Mutating a minibinder against a bacterial methyltransferase

The surface covered by the binder ran from the N-terminal segment of a bacterial class I SAM-dependent methyltransferase across neighboring helices and loops, mixing exposed tyrosines and methionines with charged side chains. The starting design, a 79-residue minibinder, met it mainly with two helices. All structures and binding effects described here were predicted computationally, not measured.

Target sequence: MADVKNINRAVSDMSSEALFMDIYARCKPYTMTSMERMYALYKATEYVVKNNIAGDVVECGVWKGGSAMLSALTLMKMGGSDRHISLYDTYSGMSAPSHKDISYAGERADERWAEFNRDGHNEWCYSSLEEVRENLFSSGYPQNNIRFIKGQVEETLLSATPGQIAILRLDTDWYDSTHCELVHLFPKLSAGGVLIVDDYGHWKGAKEAVDRYFEEFNVKMLLNRIDYTGRIGIKA

Starting binder sequence: QKSEKEELQFLKKESLNIFFDILEEAKARGIKATKEEVKKVVEKNVKERAKLYGMGLNIDKAVKMVMGDNQEEVEELNQ

Folding the sequences together gives this model.
């Protein structure tokens, strides 16, 4: 009979990669993302450099910048630091969720979000642009190759988007933001490029946005499991 | 002190990710578990990761905080 005590989250394949462990140790104070999801981003970054997949690294939903730092440090090690890294965030905390934004356990995001409202920002996952910029610059990545795009993606994606994307990481949790990101950014993801959805399993709104986009736009792409919430796929 | 606070923050984060990952697998496999059983398996997995960073303090505290903050998730597992 299956027993919960027999569930094991072994890390030996990841922890045996000394370069990954060194990079992750530098990034871990600046991310809530699991080691498994950080490892997936590390391997995606290695993959796009080794295979000369054209395009920028784009992340929507940045928090303190830990995953962006991981991409930057990995690119520096792999000789790909000429790539732009574009970081879309409100830099004002989580945007307002809708009725679709319910955790996998049934918690309503809108109720939780309201608890964190303050003058001019929301404290849920808040990091200022100044803090994130400082964290990213501490990586040593060429500063002119890092772009910080402040605002709600429903507004910022209407005007300033990269022309071509090698890695697209979506971490904004909500149906509306995730759907908007896919509509404007997924078409710019290169053939062979990598999509990562950080919140697919945790937030029903994020899952619905991805599933509906794939159905509506006839996207035939394997979206593989990283952990309970993260998903990763390569665009054909 | 600063390093102890940073260790606790890291261990809480690791505990939270492990907690959700274990619960999702248990739910998917139809495995029922008490709060104490979940706490023990989370602690076991957190300890294994803490060794990678030379951490050993605050594991029990971090896991207790995560379990306290997420009691309803364990209850849902068993319905």
């Amino acid at each position: 009979m299956a027993d919960v005590k027999n569930i094991n989250r072994a890390v030996s394949d990841m922890s045996s990669e000394a370069l990954f462990m060194d990079i992750y140790a530098r990034c871990k104070p600046y991310t809530m993302t699991s080691m498994e999801r950080m490892y997936a981003l590390y391997k995606a970054t290695e993959y796009v450099v080794k295979n000369n997949i054209a395009g920028d690294v784009v992340e929507c939903g940045v928090w303190k910048g830990g995953s962006a730092m991981l991409s930057a440090l990995t690119l520096m090690k792999m000789g790909g630091s000429d790539r732009h890294i574009s970081l879309y965030d409100t830099y004002s905390g989580m945007s307002a969720p809708s009725h679709k934004d319910i955790s996998y356990a049934g918690e309503r995001a809108d109720e939780r979000w309201a608890e964190f409202n303050r003058d001019g920002h929301n404290e849920w996952c808040y990091s200022s642009l100044e803090e994130v910029r400082e964290n990213l610059f501490s990586s040593g990545y060429p500063q002119n190759n890092i772009r910080f795009i402040k605002g709600q993606v429903e507004e910022t994606l209407l005007s300033a988007t990269p022309g071509q994307i090698a890695i697209l990481r979506l971490d904004t949790d909500w149906y509306d933001s995730t759907h908007c990101e896919l509509v404007h950014l997924f078409p710019k993801l290169s053939a062979g490029g990598v999509l990562i959805v950080d919140d697919y399993g945790h937030w029903k709104g994020a899952k619905e946005a991805v599933d509906r986009y794939f159905e509506e736009f006839n996207v035939k792409m394997l979206l593989n499991r990283i952990d309970y919430t993260g998903r990763i796929g390569i665009k054909a | 002190q600063k390093s102890e606070k940073e260790e606790l923050q890291f261990l809480k984060k690791e505990s939270l990710n492990i907690f959700f990952d274990i619960l999702e697998e248990a739910k998917a496999r139809g495995i029922k578990a008490t709060k104490e059983e979940v706490k023990k398996v989370v602690e076991k997995n957190v300890k294994e990761r803490a060794k990678l960073y030379g951490m050993g303090l605050n594991i029990d505290k971090a896991v207790k905080m995560v379990m306290g903050d997420n009691q309803e998730e364990v209850e849902e597992l068993n319905q």

Each candidate was built from the current lead, initially the starting design, and all mutations were in the binder.

The first candidate carried D21I in helix 1, where the aspartate formed a salt bridge with target R9 and a hydrogen bond to the backbone of target Y228. The mutation was predicted to weaken binding greatly. No reliable pose emerged, plausibly because a hydrocarbon side chain could supply neither polar interaction.

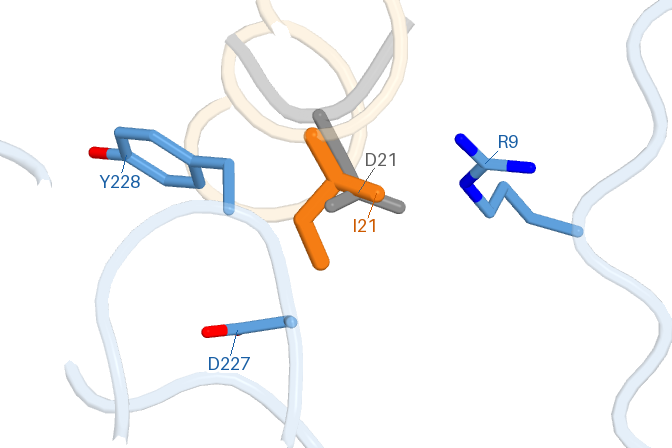
D21I near target R9, D227 and Y228, with the old side chain gray, the new one orange and target residues blue. Here and below, any dashes link polar atoms that lie close in one sampled model; the description keeps to bonds found in a majority of the models.

V41L and N45E changed helix 2, where the valine rested against target V4 and K5 and the asparagine hydrogen-bonded to the backbone of target I7 and R9. On this prediction, the pair would make binding weaker. The binder's placement was uncertain. Glutamate's side chain cannot donate hydrogen bonds as asparagine's does, though the larger leucine may also have mattered.

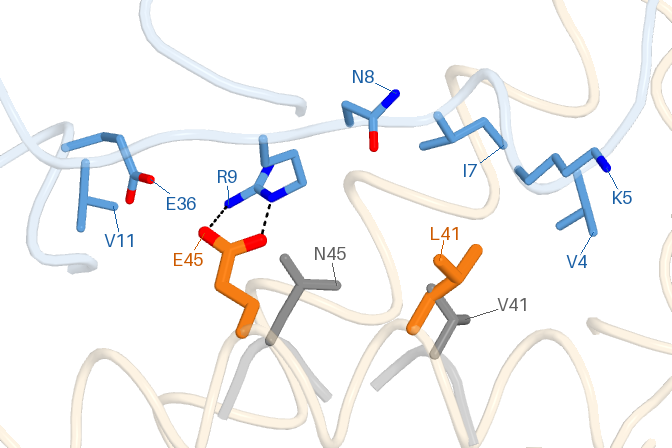
V41L and N45E with target V4, K5, I7, N8 and R9.

D21L returned to the aspartate that linked target R9 and Y228. There was reason to expect much weaker binding. The complex could not be modelled with confidence, and the similar result with isoleucine suggested that lost polarity mattered more than side-chain branching.

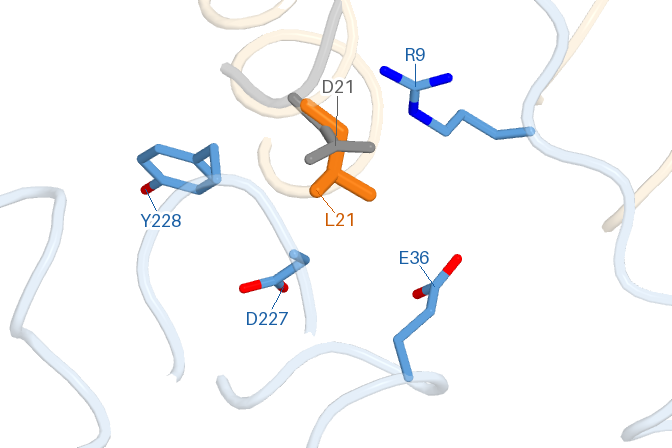
D21L with target R9, E36, D227 and Y228.

In helix 1, E24Y replaced a glutamate that paired with target R225 and touched Y228, while R29W replaced an arginine that only grazed target A2 and I7. Against the current lead, this was predicted to be a poorer binder. Neither aromatic ring found a lasting contact, so a salt bridge was apparently given up for little return.

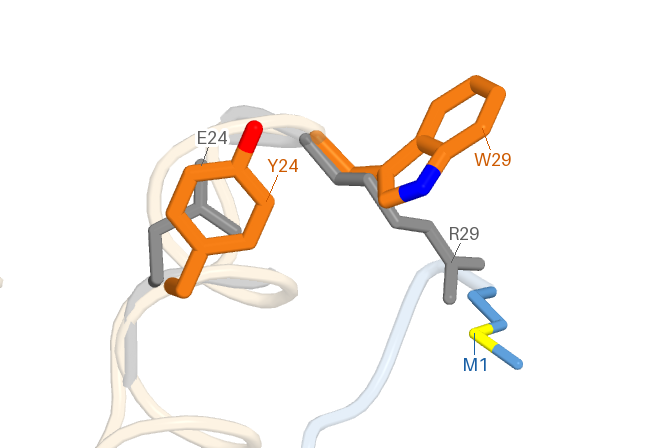
E24Y and R29W with target M1.

N45F and L52N altered two helix 2 residues, the asparagine bonded to the target backbone and a leucine lying against target S15 and M21. In the model, they seemed to strongly disfavor complex formation. No dependable pose was found. Losing either the amide's hydrogen bonds or the leucine's nonpolar packing could have been responsible.

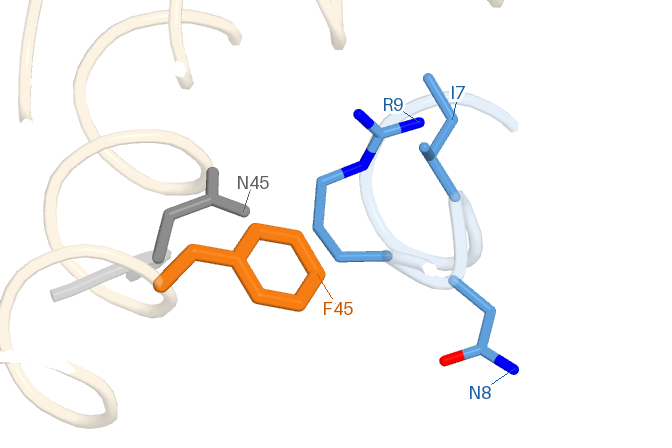
N45F with target I7, N8 and R9.

F20M came with A33N. The helix 1 phenylalanine sat against target Y104, H202 and Y228, and the loop alanine against target V4. The combination was predicted to weaken binding sharply. It left no trustworthy pose to inspect. Asparagine may have suited the nonpolar valine poorly, but the two effects could not be separated.

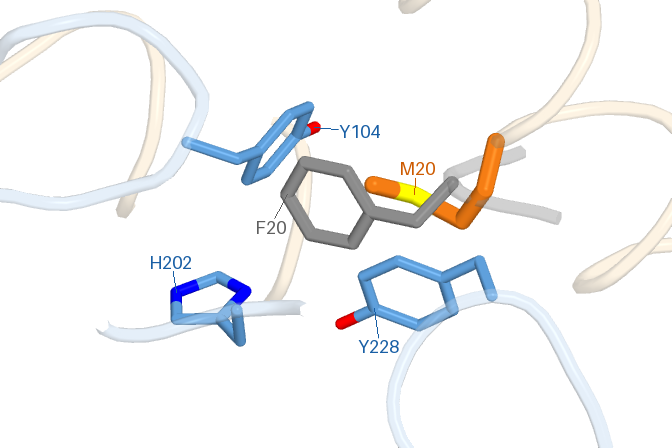
F20M with target Y104, H202 and Y228.

N17Y changed a helix 1 asparagine that touched target S34 and hydrogen-bonded to R37, while I31H changed a loop isoleucine covering target A2, D3 and V4. On this prediction, binding would be far weaker. The binder could not be placed reliably. Tyrosine might have crowded a polar site, or histidine might have spoiled the loop's packing.

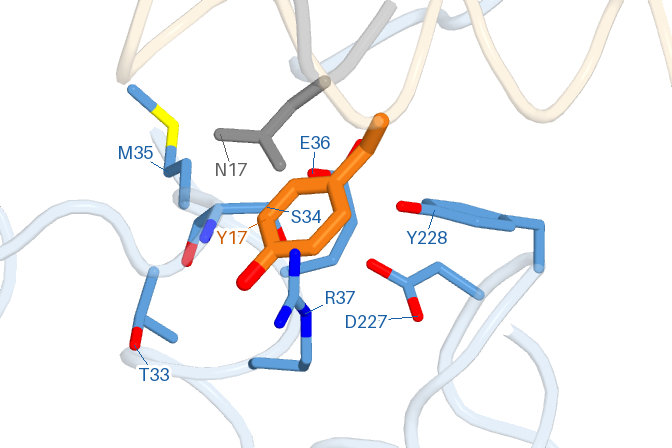
N17Y with target S34, E36, R37, D227 and Y228.

Q1G removed the binder's first side chain, which had no stable contact with the target. There was reason to expect stronger binding. The glycine backbone hydrogen-bonded to target K64, and binder K2 reached the backbone of target K28 and T31, although binder F10 and N17 lost some contacts. A more flexible terminus may have settled more easily against the target. This candidate became the current lead.

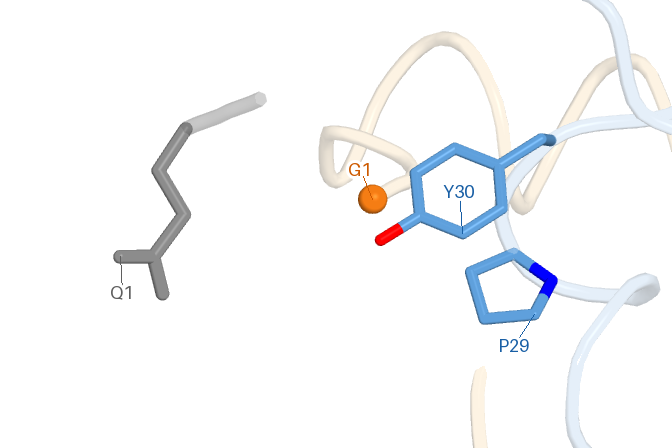
Q1G with target P29 and Y30.

E6L and K13V removed two charges from helix 1. Both original residues touched target M32, and the glutamate also met target W63 and formed a salt bridge with K64. Against the current lead, the pair was predicted to leave a poorer binder. Valine still reached target M32, but leucine held no contact and the binder shifted, possibly for want of the salt bridge.

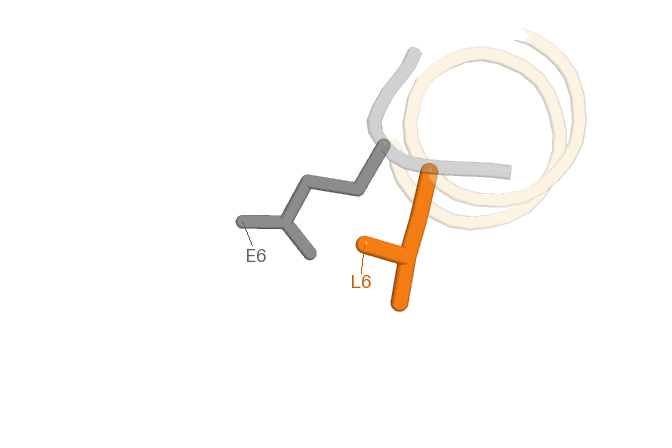
E6L, with no target residue near enough to be drawn.

G1E and E25L replaced the glycine bonded to target K64 and a helix 1 glutamate resting on target I7. Relative to the current lead, they seemed to disfavor the modelled complex. Leucine kept the contact with target I7, but the pose moved and the binder's first two residues lost their hydrogen bonds. This hinted at a disturbed terminus without isolating either mutation.

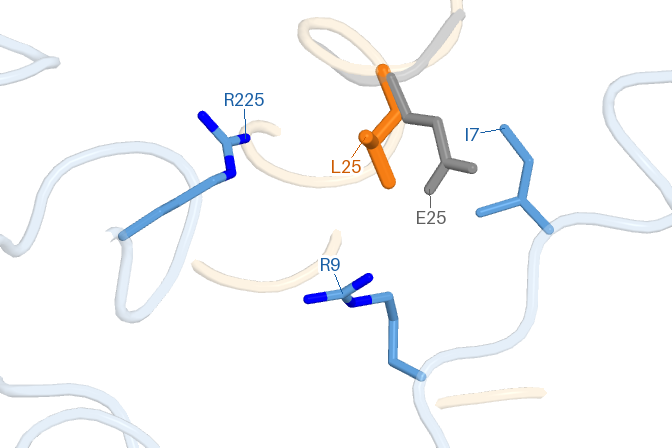
E25L with target I7, R9 and R225.

N45Q added one carbon to the side chain that touched target R9 and bonded to its backbone. The mutation was predicted to weaken binding. Glutamine bonded to the backbone of both target I7 and R9, yet the binder shifted and its K2 lost hydrogen bonds. The extra reach may have cost fit elsewhere.

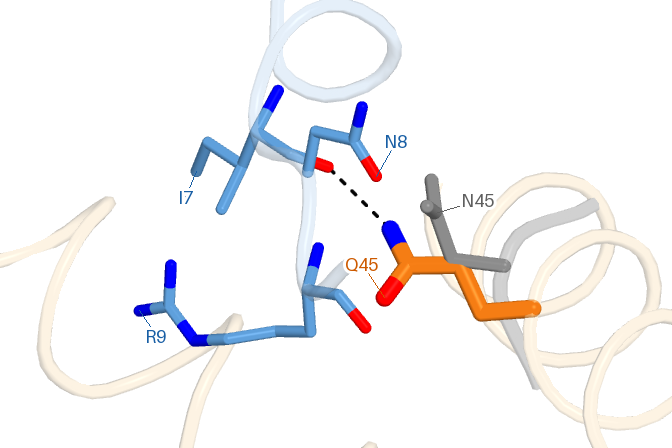
N45Q with target I7, N8 and R9.

F20L replaced the ring lying against target Y104 and Y228, and L52G removed a side chain touching target S15 and M35. On this prediction, the pair would make binding much weaker. No convincing pose resulted. Both mutations reduced nonpolar surface, and glycine may also have loosened helix 2.

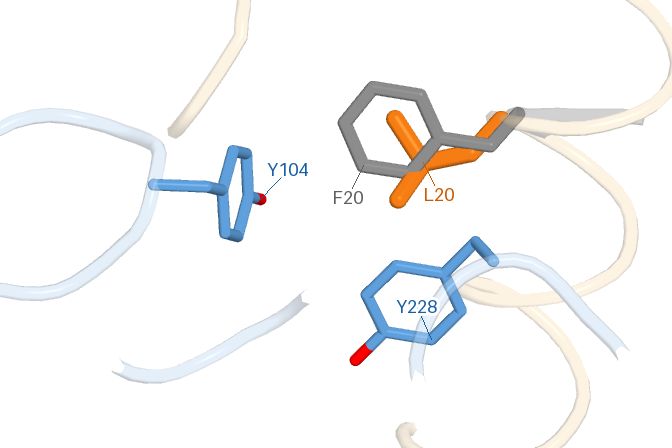
F20L with target Y104 and Y228.

K2M changed the lysine near the binder's terminus that bonded to the backbone of target K28 and T31 and touched P29 and M32. There was reason to expect that it made binding stronger. Methionine retained only target P29, while binder Y53 gained contact with target K28. These contacts did not readily explain the gain. The current lead now carried Q1G and K2M.

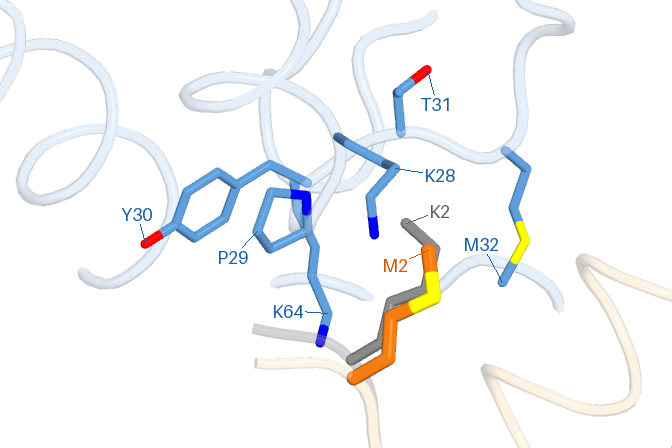
K2M with target K28, P29, T31 and M32.

L16A shortened a helix 1 leucine against target Y104 and Y228, while Y53H replaced a helix 2 tyrosine against target Y24, K28 and M35. The result was predicted to be a far poorer binder than the current lead. Alanine lost both tyrosines, and histidine gained a hydrogen bond to target K28 but lost M35. Reduced packing at either site was a likely cause.

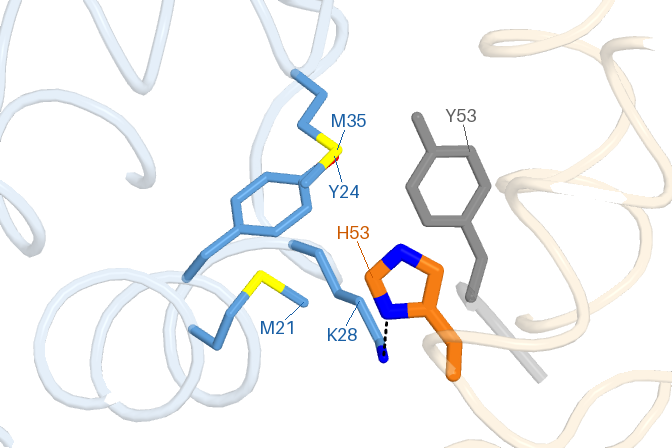
Y53H with target M21, Y24, K28 and M35.

N17S shortened the asparagine that by then hydrogen-bonded to target E36 and touched D227 and Y228. In the model, it seemed to disfavor complex formation. Serine bonded to target D227 instead, and binder D21 lost its salt bridge to target R9. The shorter side chain may have unsettled this polar network.

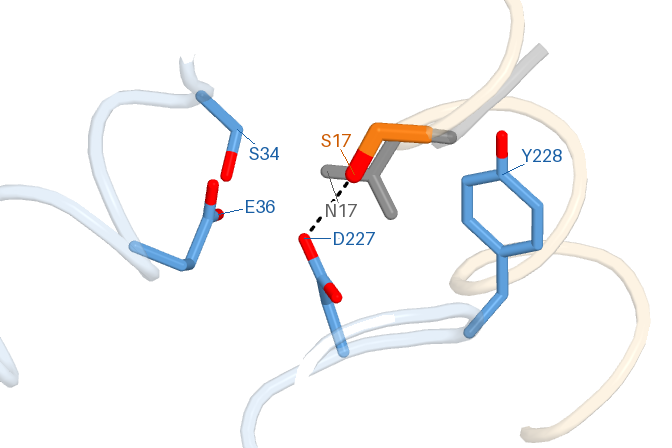
N17S with target S34, E36, D227 and Y228.

N17Q lengthened the same asparagine, and F20M replaced the ring beside target Y104 and Y228. Together they were predicted to leave binding about as it was. Glutamine preserved the bond to target E36 and methionine reached both tyrosines, suggesting that each could do its predecessor's job. The current lead was retained.

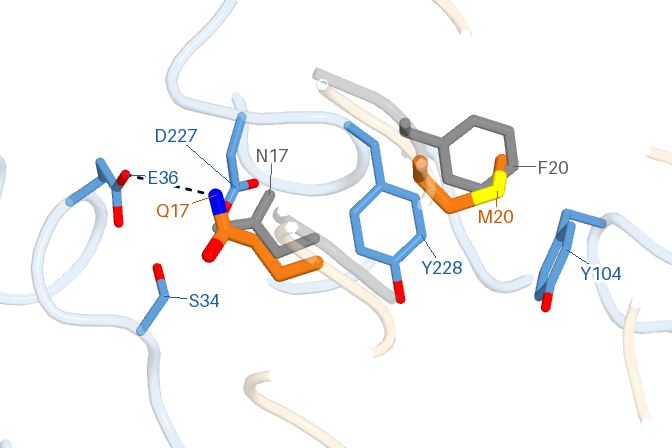
N17Q and F20M with target S34, E36, Y104, D227 and Y228.

F20M, at the same tyrosine patch, was next paired with D21E. The aspartate formed a salt bridge with target R9 but lay near the like charge of target E36. On this prediction, the pair would make binding stronger. Methionine kept both tyrosine contacts, while glutamate bridged target R9 and R225 and bonded to the backbone of Y228. Its longer reach was a plausible explanation, though D21E was never tried alone. Both mutations were kept.

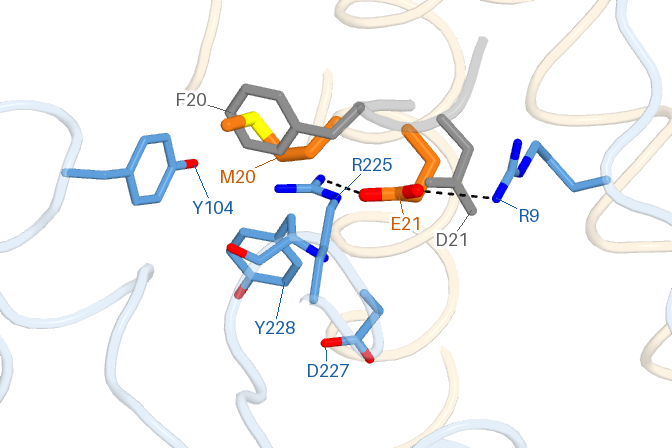
F20M and D21E with target R9, Y104, R225, D227 and Y228.

The best design therefore combined Q1G, K2M, F20M and D21E. Its interface was modelled with confidence, and it was predicted to bind far better than the starting design.

Final binder sequence: GMSEKEELQFLKKESLNIFMEILEEAKARGIKATKEEVKKVVEKNVKERAKLYGMGLNIDKAVKMVMGDNQEEVEELNQ

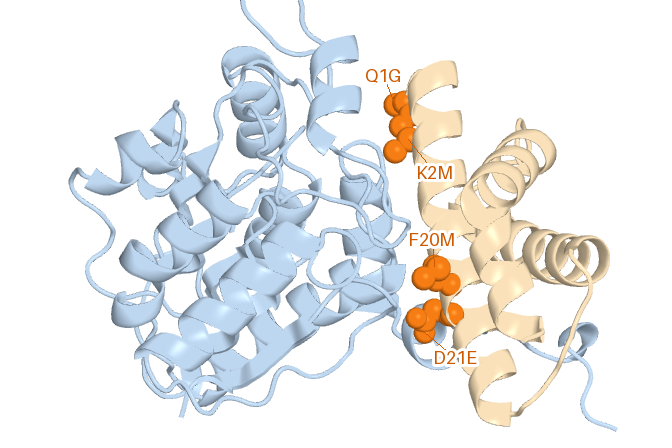
The final complex, with the target pale blue, the binder pale orange and side chains that differ from the start as orange spheres.

The predictions favored a binder with a polar center flanked by nonpolar packing. In the center, they preferred an acid at binder position 21, with glutamate reaching both target R9 and R225, and another glutamate at 24. An amide suited position 17 beside target E36, and asparagine fitted better than glutamine at 45 along the target backbone. Around these, the favored designs kept binder L16 and methionine or phenylalanine at 20 against target Y104 and Y228. Binder I31, A33 and V41 covered target V4, while binder L52 and Y53 met the target helices. Near the binder's terminus, the preference was for G1, M2 and an E6 paired with target K64.

The predictions argued against replacing interface acids with hydrophobic residues and against trimming packing residues or making them polar, although much of that evidence came from paired mutations.